# Binder mutations at the surface of a barrier-to-autointegration factor-like protein

The target is a barrier-to-autointegration factor-like protein from Bilateria.

Target sequence: MSISEKHKEFVSESIVDKSVRELPGIGEELGQRLEEKGFKTAEKVVGQYLILRKKEDLFKDWLKQACRANEQQQNDCYDCIKEWCDFNL

Starting minibinder sequence: MEIEVKFKTEEELLKAIREVLKELNIEISEVEVSDVDESDFAVEAIEIVSLGGESLKLPFEGSSSFALVLSNNVMIVLTKEGGEFTLRIFPLKQ

The predicted pose of the binder on its target:
Amino acid sequence: MSISEKHKEFVSESIVDKSVRELPGIGEELGQRLEEKGFKTAEKVVGQYLILRKKEDLFKDWLKQACRANEQQQNDCYDCIKEWCDFNL
Amino acid sequence: MEIEVKFKTEEELLKAIREVLKELNIEISEVEVSDVDESDFAVEAIEIVSLGGESLKLPFEGSSSFALVLSNNVMIVLTKEGGEFTLRIFPLKQ
């Protein structure tokens, strides 16, 4: 529920060359699954958010399908990406 | 601020990508846009290849999308749906 240090770090920086594992909610296991689907970097996951037209339900469902994120992991990742995009795009 | 443009053919899309990136005066460290693997009957995908060898592929059949960050200044989303191509450009804020 509180904003994590991982979240604060992510939103304060450029996403260029950041690993997908730097996203809140995405650790080693989920990161590996995302990489297996071609999503090695945070920018590609942010790209997916944009592809899905920033729709919360669509993005969370995609994340669940792509790496089996649970609800908390989906929320943590979505909240971070939304905030980054709101500030940077 | 999003810029969105639609095209009916991959040739128009390829031309538009090059023109839009040039017109926006975005520093891009070498991206080539090309058709992928012509078969006897059809182009099967559009591929954007950096000179460093990284590639992103937009298959011609069905619906697909991909995104990339170009030179820290813009994100680009390419979408193909129902025979129509959509190029969306998101300039990053400073």

Every structure and outcome described here is computed, and none has been measured in an experiment.

## The binder's loops and sheet

The first mutant changes the binder from E to Q at position 61 and L to F at position 92, both in loops. It outperforms the starting design in silico and becomes the incumbent, the design that each new mutant is built on and compared with. Position 61 makes no lasting target contact with either side chain. Binder L92 rests against target L89, whereas F92 also reaches target W84. The larger aromatic ring plausibly covers more of this hydrophobic patch, although the two mutations are not tested separately.

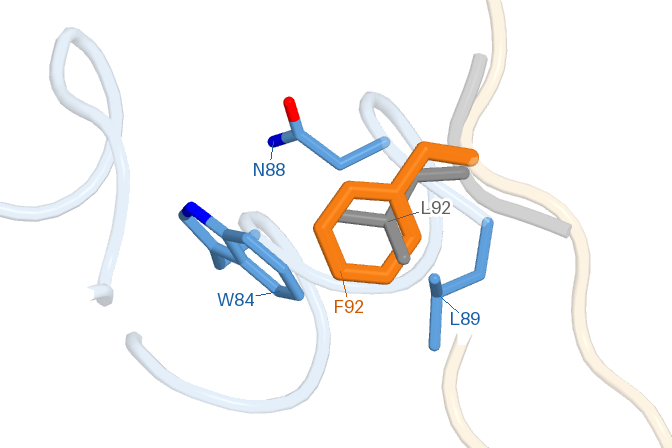
L to F at position 92 near target W84, N88 and L89, with the old side chain in gray, the new one in orange and target residues in blue. Here and below, any dashes link polar atoms that lie close in one sampled model; only those that persist from model to model count as bonds in the text.

Next come A to G at position 45 in a loop, I to S at position 46 in strand 3, F to S at position 66 in strand 4, and M to I at position 75 in strand 5. The modelled interface improves greatly, and all four are carried forward. Positions 45 and 46 stay clear of the target before and after. S66 settles against target I51, which F66 only grazes, and I75 adds target E43 to the V46 and L50 contacts of M75.

The binder also moves, bringing its L68 onto target I51 and its L70 onto target K44, while its K93 loses a hydrogen bond to the backbone of target D86. Removing a bulky ring may let the sheet lie closer, but the gain belongs to the whole set.

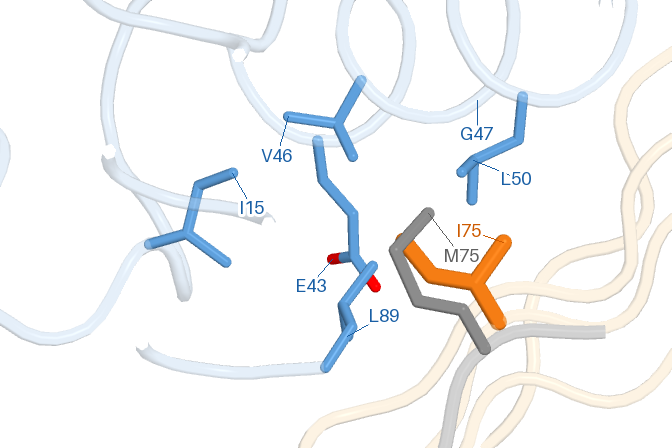
M to I at position 75, with target I15, E43, V46, G47, L50 and L89.

A mutant with E to N at position 2, E to R at position 38, L to M at position 70 and F to E at position 90 underperforms badly in silico and is dropped. It cannot be placed reliably on the target, so only the old contacts offer clues. Of the loop residues, binder E2 has no persistent partner and E38 hydrogen-bonds to target W62. L70 lies against target E43 and K44, and F90, in strand 6, covers target L50 and L89. Putting a charge against those leucines is a likely liability.

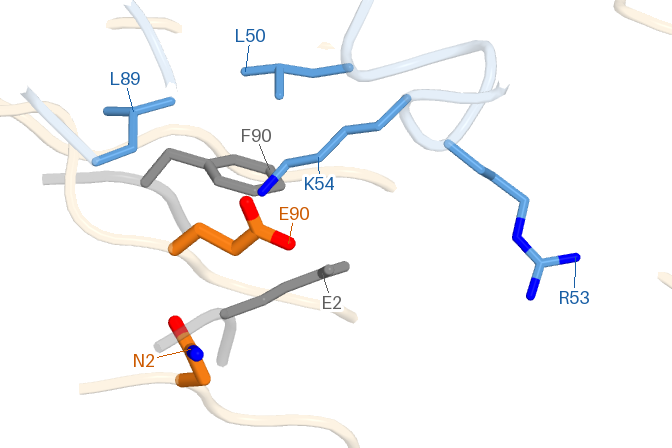
F to E at position 90 and E to N at position 2, with target L50, R53, K54 and L89.

With D to K at position 35 in strand 2 and S to R at position 64 in strand 4, the modelled interface improves, and this mutant becomes the incumbent. Neither position holds a contact with the target before or after. The binder becomes more positively charged, but the contacts do not explain the gain.

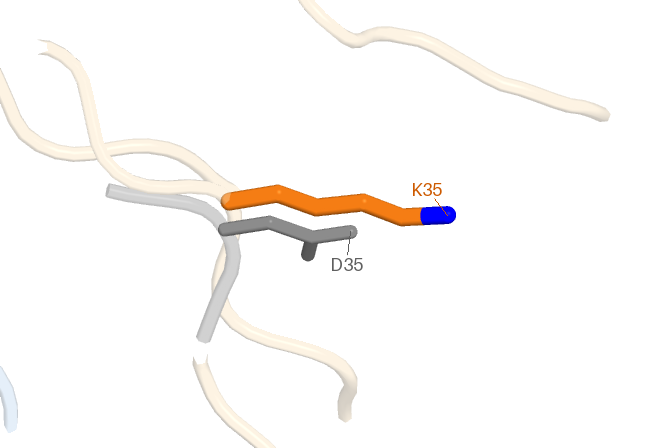
D to K at position 35, with no target residue near enough to draw.

## Strand 6 and the target's L50 surface

The next mutant pairs E to F at position 44, in a loop, with F to I at position 90. The modelled interface deteriorates sharply, so the incumbent stays. Binder E44 only brushes target K37, while F44 lies against target F39 and Q48. I90 retains the L50 and L89 contacts of F90. Elsewhere, binder K93 gains a hydrogen bond to the backbone of target D86, but binder V36, N72 and I75 lose target I51, V16 and E43, respectively. A new local contact can come with losses across the sheet.

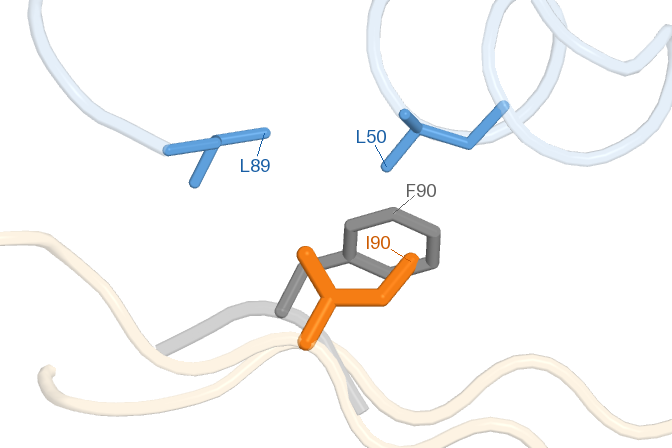
F to I at position 90, with target L50 and L89.

Changing S to N at position 46 and R to Q at position 88, in strand 6, gives a mutant that underperforms in silico and is set aside. In the current incumbent, binder S46 makes a backbone-to-backbone hydrogen bond with target K37 and nestles against target G38 and F39. N46 merely skims target K44.

Binder R88 hydrogen-bonds to the backbone of target L50 and lies along target R53, despite their like charges. The shorter Q88 loses that bond and hardly reaches R53. Either loss could matter, and a new bond from binder K93 to the backbone of target L89 does not compensate.

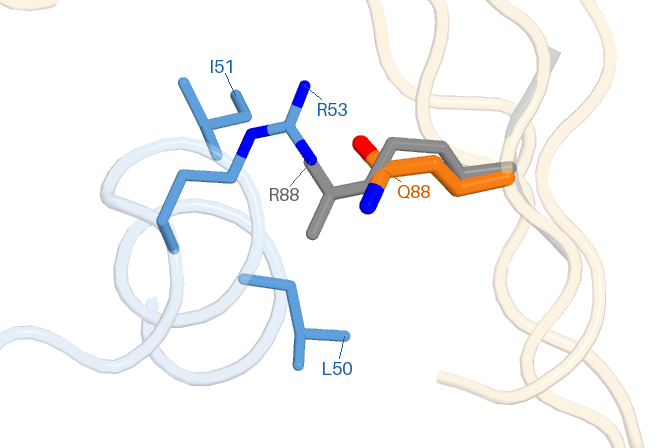
R to Q at position 88, with target L50, I51 and R53.

Combining L to R at position 70 with F to I at position 90 makes the modelled interface deteriorate severely, and neither is kept. R70 forms a salt bridge with target E43 but gives up the leucine's contact with target K44. I90 again touches target L50 and L89. The binder shifts: its K93 bonds to the backbone of target D86, its N72 leaves target V16, and its I75 leaves target E43 and V46. Both mutants containing I90 lose packing elsewhere, suggesting that the phenylalanine helps seat the sheet, though each carries another mutation.

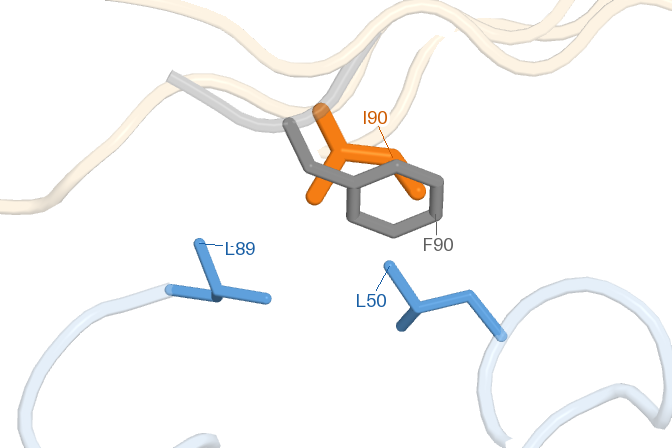
F to I at position 90, beside target L50 and L89.

Another mutant carries A to Y at position 42 in a loop, I to Y at position 75, and, in strand 6, R to L at position 88 and P to S at position 91. It underperforms the incumbent in silico and is discarded. Y42 loses the alanine's faint contact with target Q65, while position 91 stays at the fringe of target N88 and L89. Y75 keeps target L50 but trades E43 and V46 for G47 and I51. L88 still meets target R53, but its side chain cannot hydrogen-bond to the L50 backbone.

The binder repositions, perhaps to accommodate the larger Y75. Its E2 gains a salt bridge with target K54 and some new packing appears, but the salt bridges from binder E4 to target R53 and from binder E32 to target K44 break.

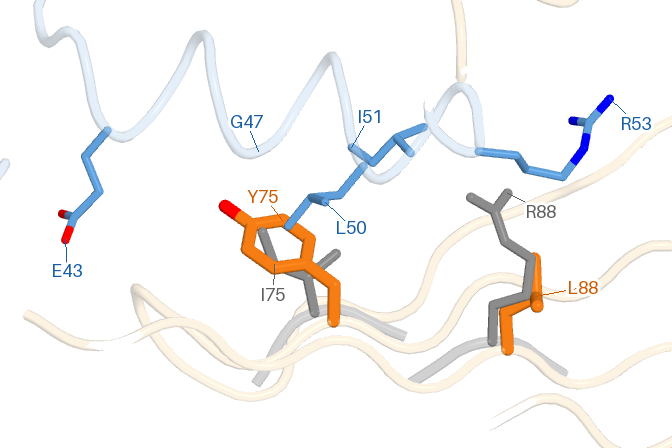
I to Y at position 75 and R to L at position 88, with the old binder laid onto the new pose and target E43, G47, L50, I51 and R53 drawn.

## The C-terminal loop and strands 2 and 3

The mutations I to V at position 48, in strand 3, and K to A at position 93, in the C-terminal loop, come next. The modelled interface deteriorates, leaving the incumbent in place. V48 loses the isoleucine's glancing contact with target K44. A93 preserves the backbone hydrogen bond and packing with target N88 but no longer reaches target L89. Although binder F41 picks up target L58, the result suggests that lysine's long hydrocarbon stem may be useful packing material.

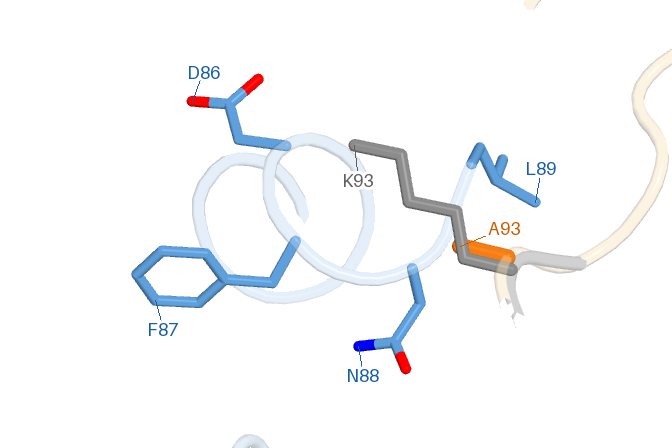
K to A at position 93, with target D86, F87, N88 and L89.

In strand 2, E to K at position 32 and S to R at position 34 together underperform by a wide margin in silico and are not retained. Binder E32 forms a salt bridge with target K44, whereas K32 pairs with target D17 instead. R34 presses against K44, which the serine scarcely touches. The binder moves, gaining the bond from its K93 to the backbone of target D86, but its L70 loses target K44 and its I75 loses target E43 and V46. Extra positive charge near K44 probably disfavors the earlier seating.

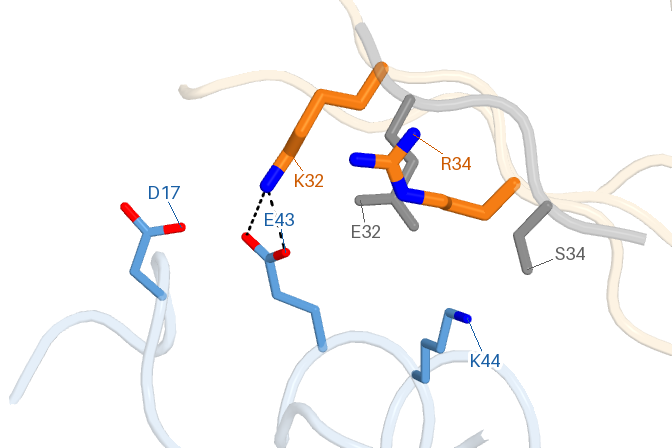
S to R at position 34 and E to K at position 32, with target D17, E43 and K44.

The following mutant has S to Q at position 46, I to W at position 48, V to K at position 77 and K to N at position 93. It underperforms heavily in silico and is dropped. No dependable binding arrangement emerges. In the incumbent, binder S46 fits against target K37, G38 and F39, I48 grazes target K44, and K93 holds target N88 and L89. Binder V77, in strand 5, sits on target L50 and I51, a hydrophobic surface likely to resist a charged replacement.

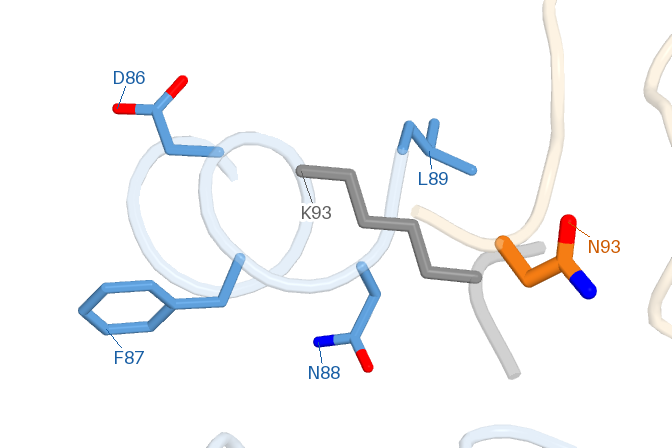
K to N at position 93, near target D86, F87, N88 and L89.

With S to A at position 34 and E to M at position 38, the modelled interface is essentially unchanged, and the incumbent stands. A34 brushes target K44 just as the serine does. Binder E38 has no stable partner in this incumbent, whereas M38 reaches target I51 and L52. Binder K93 also bonds to the backbone of target L89. Added contacts do not necessarily bring a predicted advantage.

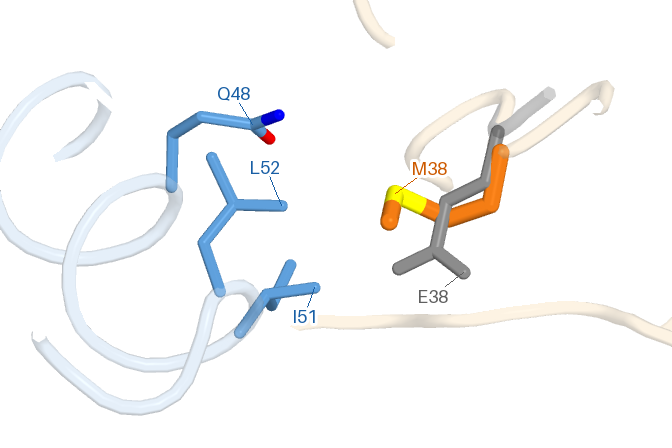
E to M at position 38, with target Q48, I51 and L52.

## The sheet and its flanking loops

A mutant with E to Y at position 4, in strand 1, and V to L at position 43, in a loop, underperforms in silico and is not kept. Binder E4 forms a salt bridge with target R53, while Y4 finds no regular partner. V43 rests on target W62, but L43 only skims target K37. Binder R88 also loses its packing against R53, so the glutamate may help those like-charged arginines remain close.

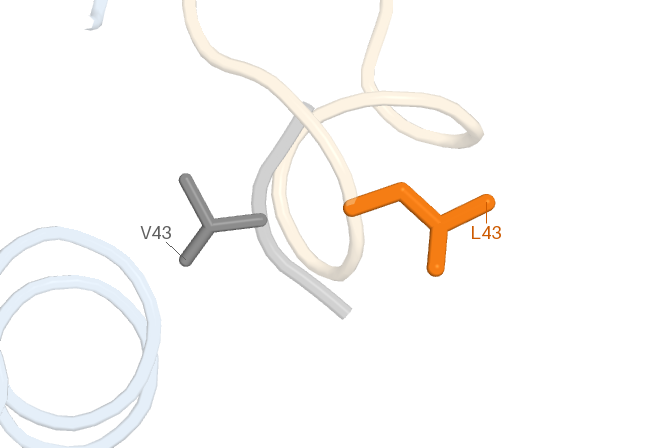
V to L at position 43, with the old binder laid onto the new pose and no target residue close enough to draw.

The modelled interface deteriorates drastically with E to W at position 32, A to V at position 42, R to Y at position 88 and F to W at position 92. The incumbent remains, and the mutant's placement is too uncertain for its contacts to be read. Binder A42 is peripheral, just reaching target Q65, but the other mutations replace the salt bridge to target K44, the side chain bonded to the target L50 backbone, and the ring on target W84 and L89. No single cause can be isolated.

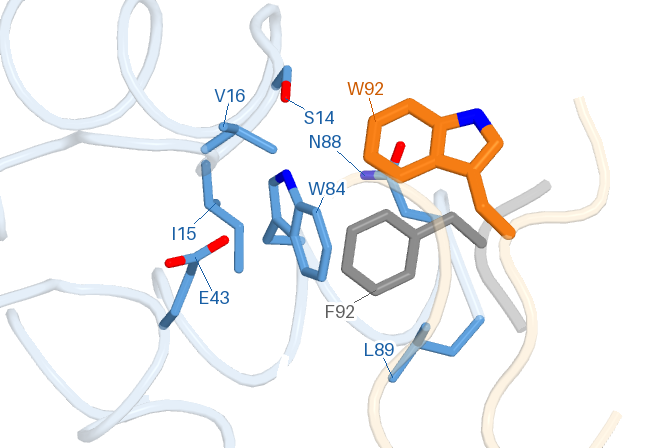
F to W at position 92, with target S14, I15, V16, E43, W84, N88 and L89.

Next are E to I at position 32, L to E at position 68, L to M at position 70 and F to W at position 90. This mutant greatly underperforms in silico and is discarded. It has no trustworthy placement on the target. Binder L68, in strand 4, normally covers target G47 and I51, where a glutamate would be costly to bury. The mutations also remove the charged partner of target K44 and alter the side chains that meet target E43, L50 and L89.

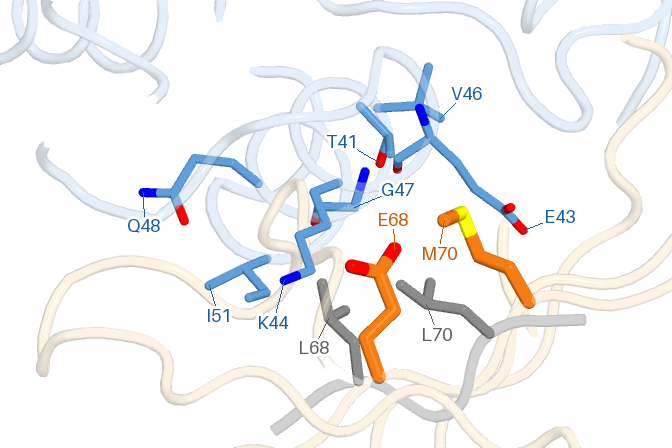
L to E at position 68 and L to M at position 70, with the mutant laid onto the earlier pose and target T41, E43, K44, V46, G47, Q48 and I51 drawn.

Loop mutations F to I at position 41, A to L at position 42 and V to A at position 43 accompany V to E at position 77. The modelled interface deteriorates markedly, and none is carried forward. The old residues at 41 and 42 only graze target Q65. I41 now packs against target W62 and Q65 and L42 brushes target K37 and W62, but A43 loses the valine's hold on W62. E77 keeps target I51 and loses L50. As with lysine at 77, a charge seems poorly matched to this nonpolar surface.

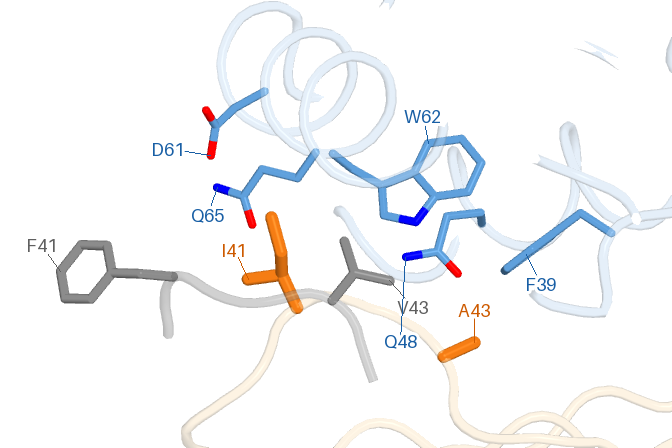
F to I at position 41 and V to A at position 43, with the old binder laid onto the new pose and target F39, Q48, D61, W62 and Q65 drawn.

A mutant with E to R at position 32, V to T at position 43, L to E at position 70 and F to A at position 92 underperforms severely in silico and is dropped. Its position on the target is unresolved. Judging from the incumbent, it reverses the charge facing target K44, adds polarity against target W62, puts an acid beside target E43, and removes the ring covering target W84 and L89. Any of these could contribute.

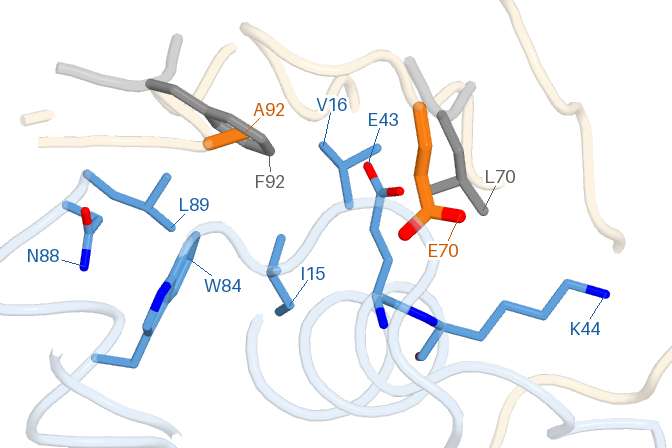
F to A at position 92 and L to E at position 70, with the mutant laid onto the earlier pose and target I15, V16, E43, K44, W84, N88 and L89 drawn.

## The interface as a whole

The best design is the fourth mutant, which carries the mutations of the first, second and fourth: K35, G45, S46, Q61, R64, S66, I75 and F92. It far outperforms the starting design in silico, and its interface is predicted with confidence.

Final minibinder sequence: MEIEVKFKTEEELLKAIREVLKELNIEISEVEVSKVDESDFAVEGSEIVSLGGESLKLPFQGSRSSALVLSNNVIIVLTKEGGEFTLRIFPFKQ

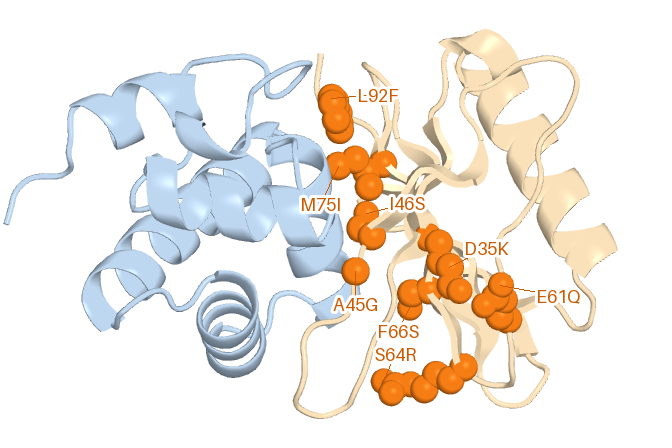
The final complex, with the target in pale blue, the binder in pale orange and side chains that differ from the start as orange spheres.

Because every mutant combines mutations, preferences at individual positions are inferences. The predictions favor a mostly nonpolar sheet face over target V46, G47, L50 and I51, built from binder V36, L68, I75 and V77 with a small S66. Phenylalanines at binder positions 90 and 92 extend this cover to target L89 and W84. Binder L70 lies against target E43 and K44, V43 meets target W62, and N72 meets target V16.

Around this core, the predictions favor acidic binder residues at positions 4 and 32, facing target R53 and K44. They also favor R88 for its bond to the target L50 backbone, a small S46 beside target K37, and a long K93 along target N88 and L89.

The predictions disfavor mutants that put charges at binder positions 68, 70, 77 or 90, replace the phenylalanines at 90 or 92, or remove the glutamates at 4 or 32. In these models, a new salt bridge or hydrophobic contact is a poor trade when the established contacts across the sheet are lost.